The target was a putative nucleic acid-binding protein from Thermococcus that contains a PIN domain.

Target sequence: MIVIDASVLAKYVLIEPGWEEVEKLLMGDAVSLDYALAEVSNALWKHHVLYGEISREEFERRSKVIDFLPNVILLEDGTNYLTEAGKIAVEHRIPIYDALYIAQALKYGKLATADEKQGKIAEKLGVEVVYL

Starting binder, a 91-residue minibinder: SDAIVIRVPGFIIFLLKKTSGGSSFQKVVVHQVAEDISYEYFHAVLQLAAELFEAFKKGDAKVYEVLRKTGIPILEVEEIATIEEFEKKYL

The two are predicted to dock like this:
Amino acid sequence: MIVIDASVLAKYVLIEPGWEEVEKLLMGDAVSLDYALAEVSNALWKHHVLYGEISREEFERRSKVIDFLPNVILLEDGTNYLTEAGKIAVEHRIPIYDALYIAQALKYGKLATADEKQGKIAEKLGVEVVYL
Amino acid sequence: SDAIVIRVPGFIIFLLKKTSGGSSFQKVVVHQVAEDISYEYFHAVLQLAAELFEAFKKGDAKVYEVLRKTGIPILEVEEIATIEEFEKKYL
Repeated sequence: MIVIDASVLAKYVLIEPGWEEVEKLLMGDAVSLDYALAEVSNALWKHHVLYGEISREEFERRSKVIDFLPNVILLEDGTNYLTEAGKIAVEHRIPIYDALYIAQALKYGKLATADEKQGKIAEKLGVEVVYL
Repeated sequence: SDAIVIRVPGFIIFLLKKTSGGSSFQKVVVHQVAEDISYEYFHAVLQLAAELFEAFKKGDAKVYEVLRKTGIPILEVEEIATIEEFEKKYL
């Protein structure tokens, strides 16, 4: 099992460079958190409303992809990881929602991330990291 | 089957059965092949994929029941016995 954080899922949903590699990971043994749906939704909103990078039609198409994600990848209950994530968040001075994926990755041993800071923290904790 | 690959106009639908740590689960991935897909057809393909996913949980025969009832043209259906064979071919 490899944990896919919100940064990697966002690449897939937004069709950013590297999204094809993410699709291949999704066909494999991939897991994430239910919280990722909200994070990716917010990224999509930013790209339409704040950045103006995608049209209203594309926003609606990508929103349907997000609604479909529970069929694509196993999403665990993020509350199962809150205690461990809290410790990681305090020690490494990162938000709880980022630390949740590292806590999940401590269970499974592997993390896919597009965030170098996220990956370096996970590596320090003994997690194998795939950068996308 | 551990995988069923279904081709429709503009898309490939992958139905996958994965086993990890003694647990198994099913998933579906929809790959868009063609450009200029209408929103209505895009939505219809995602709806078909969701129905196929639920059917796949119940067995291969249920998948074929969904395929027979859909109004979407089915271009090809490929059954793959093991996930290892699927991975060698598509990953």

The site on the target included two helical stretches, one bearing Glu23 and Met27, the other Arg61, Lys64, Phe68 and Asn71, together with a loop containing Gly28 and Asp29. All structures were computed models, and all binding outcomes were predicted from them rather than measured. Each variant was made from, and compared with, the best design so far, called the baseline.

## Variant 1

Val28→His/Leu46→Gln sharply lowered predicted affinity. His28 kept the backbone hydrogen bond to target Asn71, but Gln46 lost the packing against target Lys64. Target Phe68 lost contact with binder Val30 and Ala49 while gaining Ala50. Polar side chains probably suited this aromatic patch poorly.

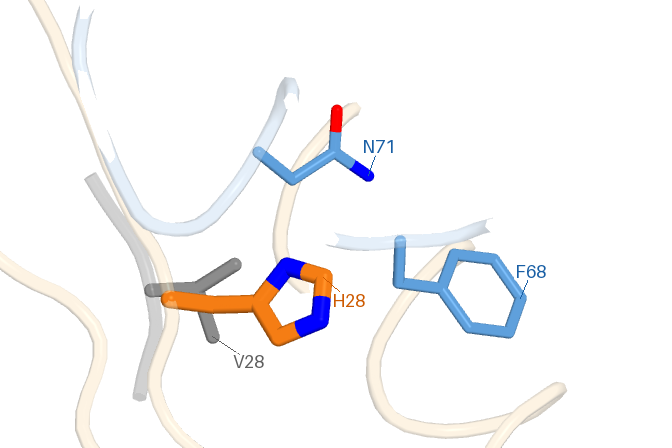
Val28→His is shown beside target Phe68 and Asn71, with the old side chain gray, the new one orange and target residues blue. Each close-up shows one of several predicted models, with close polar atoms joined by dashes; only those that persist from model to model count as bonds in the text.

## Variant 2

With Phe14→Trp/Ser38→Tyr, predicted binding fell steeply. Phe14 had rested on target Met27, while Ser38 had grazed target Arg61. The larger rings may have crowded the interface, but no reliable model of the complex emerged.

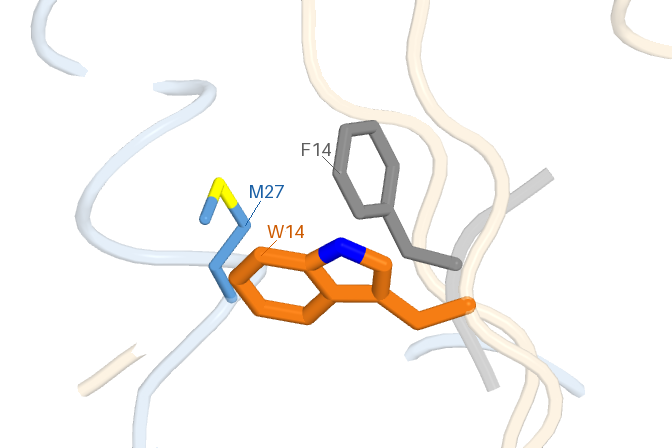
Phe14→Trp is shown with target Met27.

## Variant 3

Against the baseline, Lys18→Leu/Tyr39→Phe was predicted to give a far poorer binder. The pair removed Lys18's salt bridge to target Asp29 and the hydroxyl of Tyr39, which had lain against target Glu60, Arg61 and Lys64. The binder could not be placed confidently, and neither loss could be singled out.

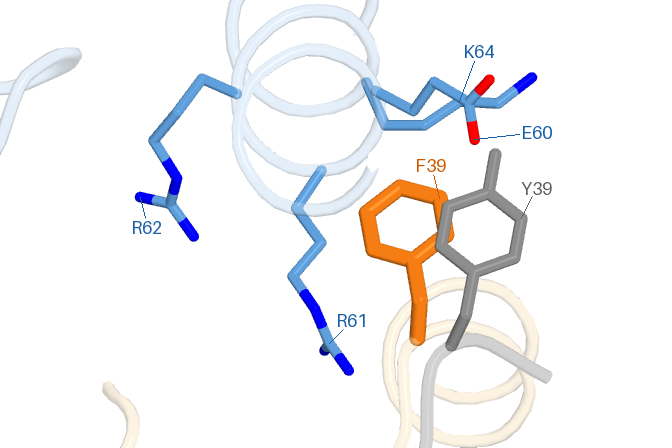
Tyr39→Phe is overlaid on the baseline pose near target Glu60, Arg61 and Lys64.

## Variant 4

There was reason to expect much weaker binding from Phe14→Gln/Val28→Ala. Phe14 had covered target Met27, and Val28 had met target Phe68 and Asn71. The new arrangement was uncertain, but removing nonpolar surface from both patches was a plausible cause.

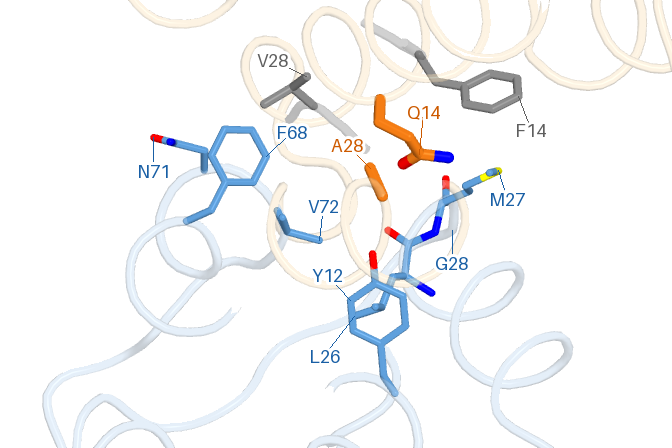
Phe14→Gln/Val28→Ala is overlaid on the baseline pose near target Met27, Phe68 and Asn71.

## Variant 5

Phe25→Glu/Phe42→Ala greatly reduced computed affinity and left no dependable pose. Phe25 had made no steady target contact, whereas Phe42 had leaned on target Arg61. Alanine was probably too short to replace that ring, although the added charge could also have mattered.

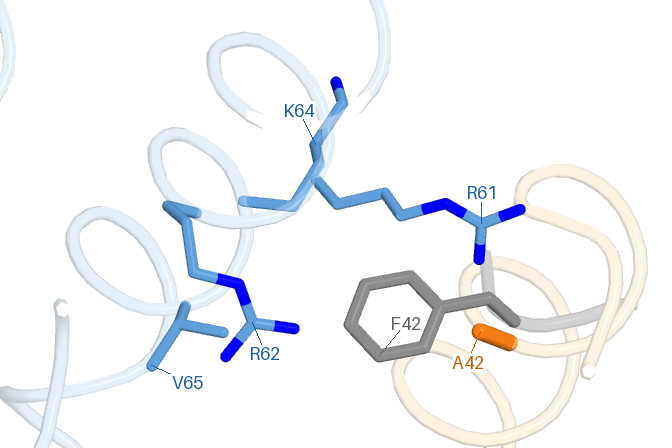
Phe42→Ala is overlaid on the baseline pose near target Arg61 and Val65.

## Variant 6

With Phe53→Leu, predicted binding rose greatly, and this variant became the baseline. Both side chains, on the binder's first helix, packed against target Asn71, so the contacts did not explain the gain. The smaller, more flexible leucine may simply have fitted more easily.

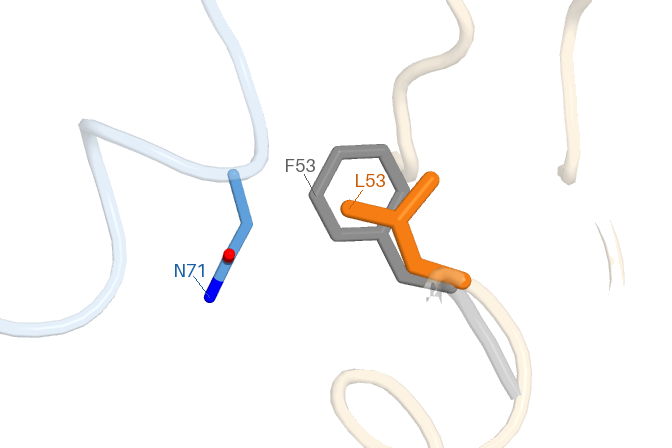
Phe53→Leu is shown with target Asn71.

## Variant 7

Tyr39→Gln/Leu53→Lys was predicted to leave binding about the same, and the baseline stood. Gln39 retained target Arg61 but traded Glu60 and Lys64 for contact with target Glu57, including a hydrogen bond to its backbone. Lys53 kept the packing against target Asn71 and added a hydrogen bond. The new polar contacts may have offset the lost ring.

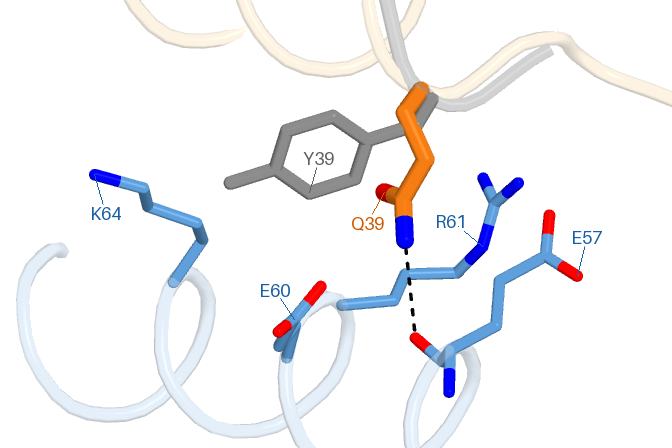
Tyr39→Gln is shown with target Glu57, Glu60, Arg61 and Lys64.

## Variant 8

Leu16→Phe/Leu53→Ala was expected to weaken binding severely. Phe16 still met target Met27, but Ala53 scarcely reached target Asn71. Binder Leu91 also lost target Lys24, and binder Lys27 exchanged packing against target Val72 for a hydrogen bond to its backbone. Excess bulk at 16, too little at 53, or both could have been responsible.

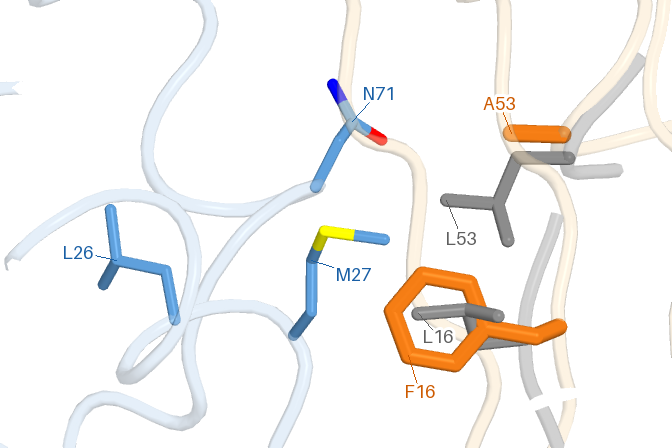
Leu16→Phe/Leu53→Ala is shown with target Leu26, Met27 and Asn71.

## Variant 9

Phe42→Val sharply lowered modeled affinity. The ring had extended from the binder's first helix onto target Arg61 and Val65, whereas valine only brushed Arg61. Consistent with the earlier alanine variant, this suggested that the position needed reach as well as hydrophobicity.

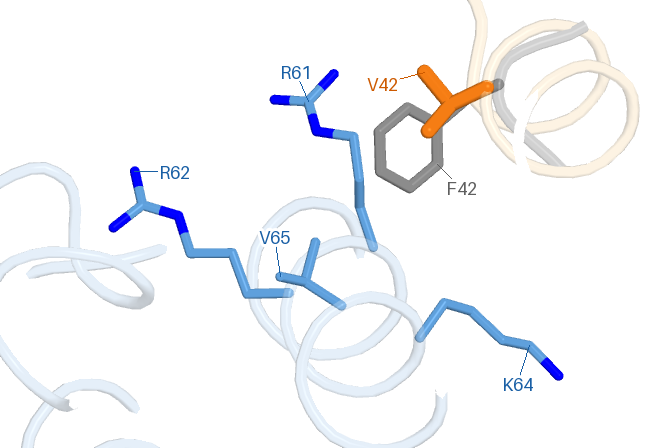
Phe42→Val is shown with target Arg61 and Val65.

## Variant 10

With Ala50→Lys, predicted binding stayed roughly level, and the substitution was not kept. Alanine had lightly touched target Phe68 and Asn71, while lysine lay against Phe68. The cost of bringing a charge near the nonpolar patch may have canceled the extra packing.

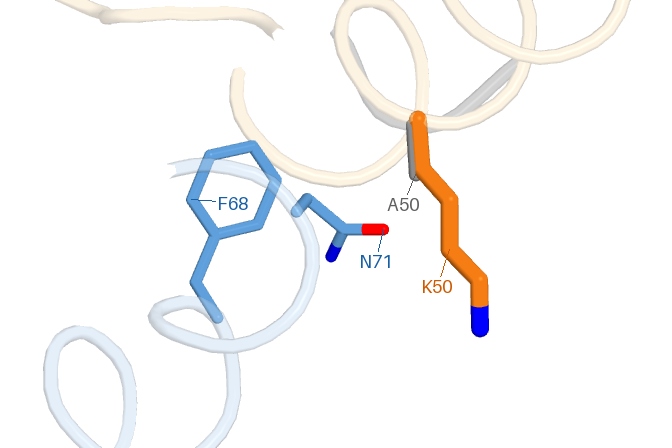
Ala50→Lys is shown with target Phe68 and Asn71.

## Variant 11

Phe25→Tyr/Ile83→Tyr was predicted to give a better binder and became the baseline. Neither original residue had contacted the target steadily. Tyr25, on the third strand, now hydrogen-bonded to target Asp29, while Tyr83, on the third helix, packed against target Met27 and bonded to its backbone. Binder Lys27 also gained a hydrogen bond to the backbone of target Val72. Either new hydroxyl could have helped by reaching a polar partner.

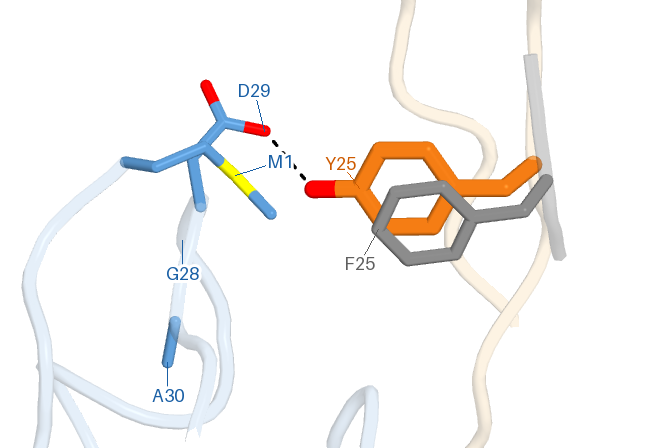
Phe25→Tyr is shown with target Gly28 and Asp29.

## Variant 12

Phe14→Val was expected to make binding neither stronger nor weaker, and was not retained. Valine kept little of the ring's contact with target Met27, and binder Lys27 lost its hydrogen bond to target Val72. Other binder residues around Met27, now including Tyr83, perhaps made the ring dispensable.

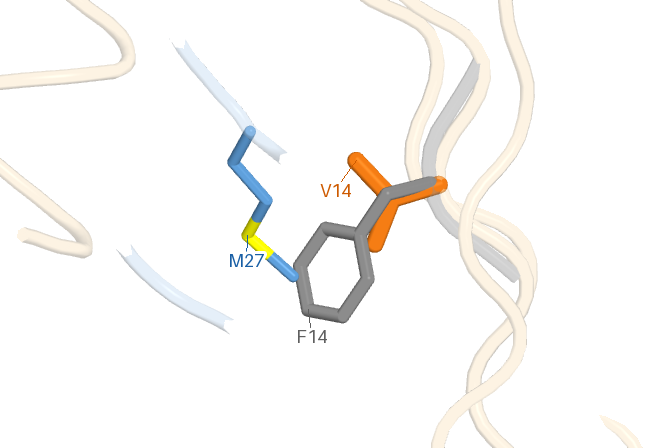
Phe14→Val is shown with target Met27.

## Variant 13

Leu16→Phe/His31→Arg lowered predicted affinity. His31 had packed against target Trp19 and hydrogen-bonded to target Glu23; arginine formed a salt bridge with Glu23 but lost Trp19. Phe16 stayed on target Met27, while binder Tyr83 lost its packing there and binder Lys27 lost its bond to target Val72. Crowding by Phe16 would fit variant 8 too, but that substitution was never tested alone.

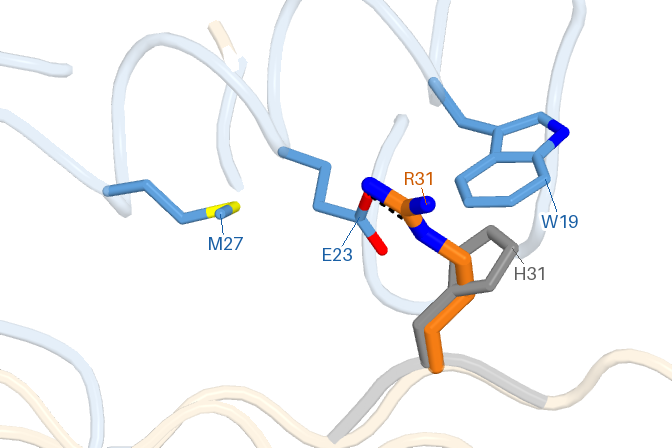
His31→Arg is shown with target Trp19, Glu23 and Met27.

## Variant 14

With Val29→Arg/Leu91→Lys, computed binding dropped steeply, and the binder had no convincing placement. Both original side chains had packed against target Met27, with Val29 also meeting target Glu23 and Leu91 target Lys24. Charged groups probably made a poor enclosure for the methionine.

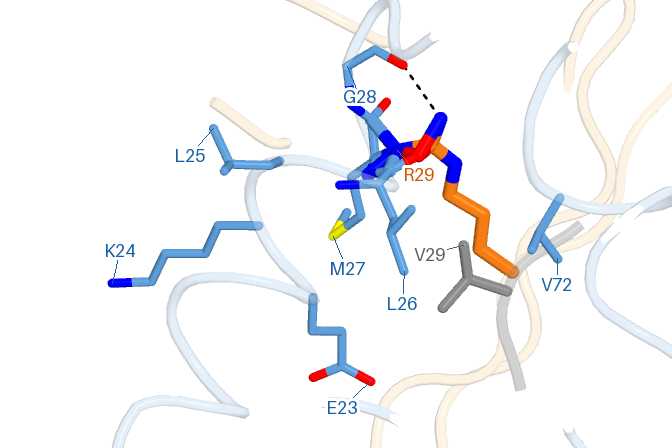
Val29→Arg is shown with target Glu23, Leu26 and Met27.

## Variant 15

Lys18→Ile/His43→Asp was predicted to improve binding and became the baseline. Ile18 gave up the salt bridge to target Asp29 but still packed against that residue and Gly28. Asp43 replaced histidine's packing against target Lys64 with a salt bridge. Binder Ser20 gained a hydrogen bond to target Asp29, and binder Tyr25 reached target Leu74. Charge pairing and a better fit along the target loop could both have contributed.

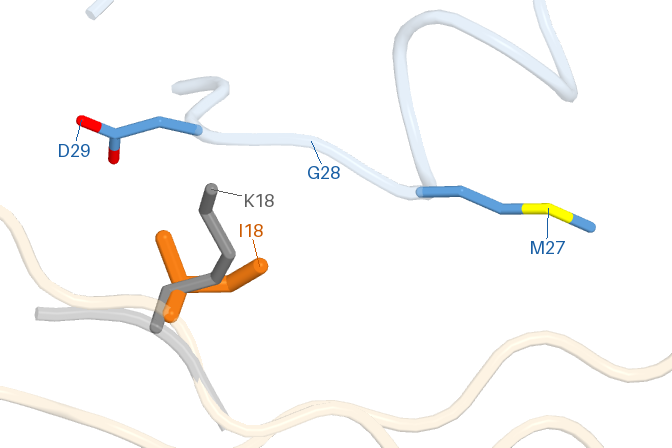
Lys18→Ile is shown with target Met27, Gly28 and Asp29.

## Variant 16

There was reason to expect little change in binding from Ile37→Val, so the baseline stood. This loop residue hydrogen-bonded to target Arg61 through its own backbone in both versions, which probably explained why shortening the side chain mattered little.

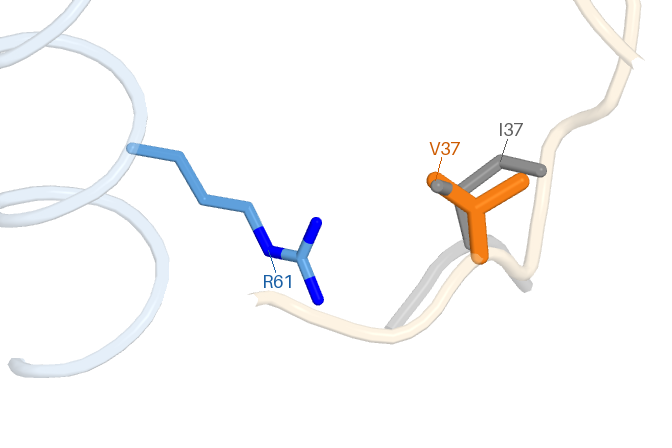
Ile37→Val is shown with target Arg61.

## Variant 17

Val29→Glu greatly reduced predicted affinity and yielded no trustworthy pose. Valine, on the third strand, had nestled against target Glu23, Leu26 and Met27. Glutamate would probably have buried a charge among nonpolar groups while also repelling Glu23.

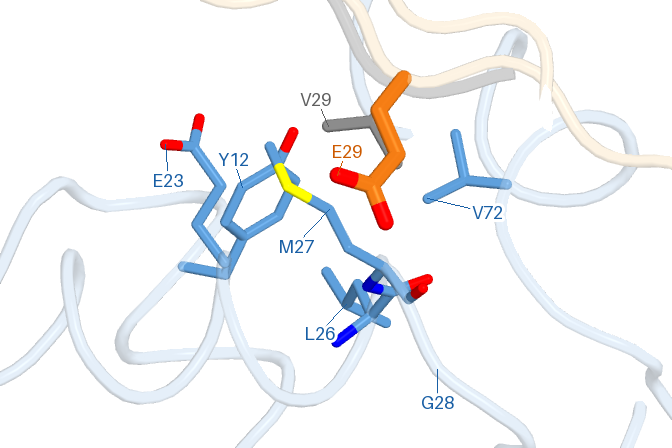
Val29→Glu is overlaid on the baseline pose near target Glu23, Leu26 and Met27.

## The final design

Variant 15 was the best overall, carrying Lys18→Ile/Phe25→Tyr/His43→Asp/Phe53→Leu/Ile83→Tyr. It had a confidently modeled interface and was predicted to bind far better than the starting design.

Final sequence: SDAIVIRVPGFIIFLLKITSGGSSYQKVVVHQVAEDISYEYFDAVLQLAAELLEAFKKGDAKVYEVLRKTGIPILEVEEIATYEEFEKKYL

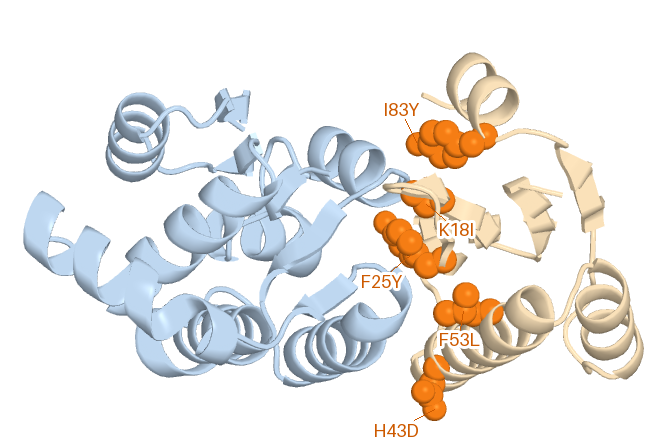
The final complex is shown with the target pale blue, the binder pale orange and side chains that differ from the start as orange spheres.

The predictions favored a binder that covered target Met27 and Phe68 with nonpolar side chains. Binder Val29, Leu16, Phe14, Phe86 and Leu91 surrounded the methionine, while Val28, Val30, Leu46 and Ala49 met the phenylalanine. Single substitutions gave the clearest preferences: compact valine at binder position 29, a large ring at 42 against target Arg61, and leucine over phenylalanine at 53 beside target Asn71.

Around that core, the predictions favored matched polar groups. Binder Lys27 and Val28 hydrogen-bonded to the target backbone, and His31 to target Glu23. Binder Tyr25 with Tyr83, and Asp43 with the nonpolar Ile18, were beneficial as pairs. Valine was tolerated at binder positions 14 and 37, as was lysine at 50.

The clearest things to avoid were charge at binder position 29 and a small side chain at 42. Paired substitutions also argued, less directly, against added bulk at 16 and polar residues at 28 and 46.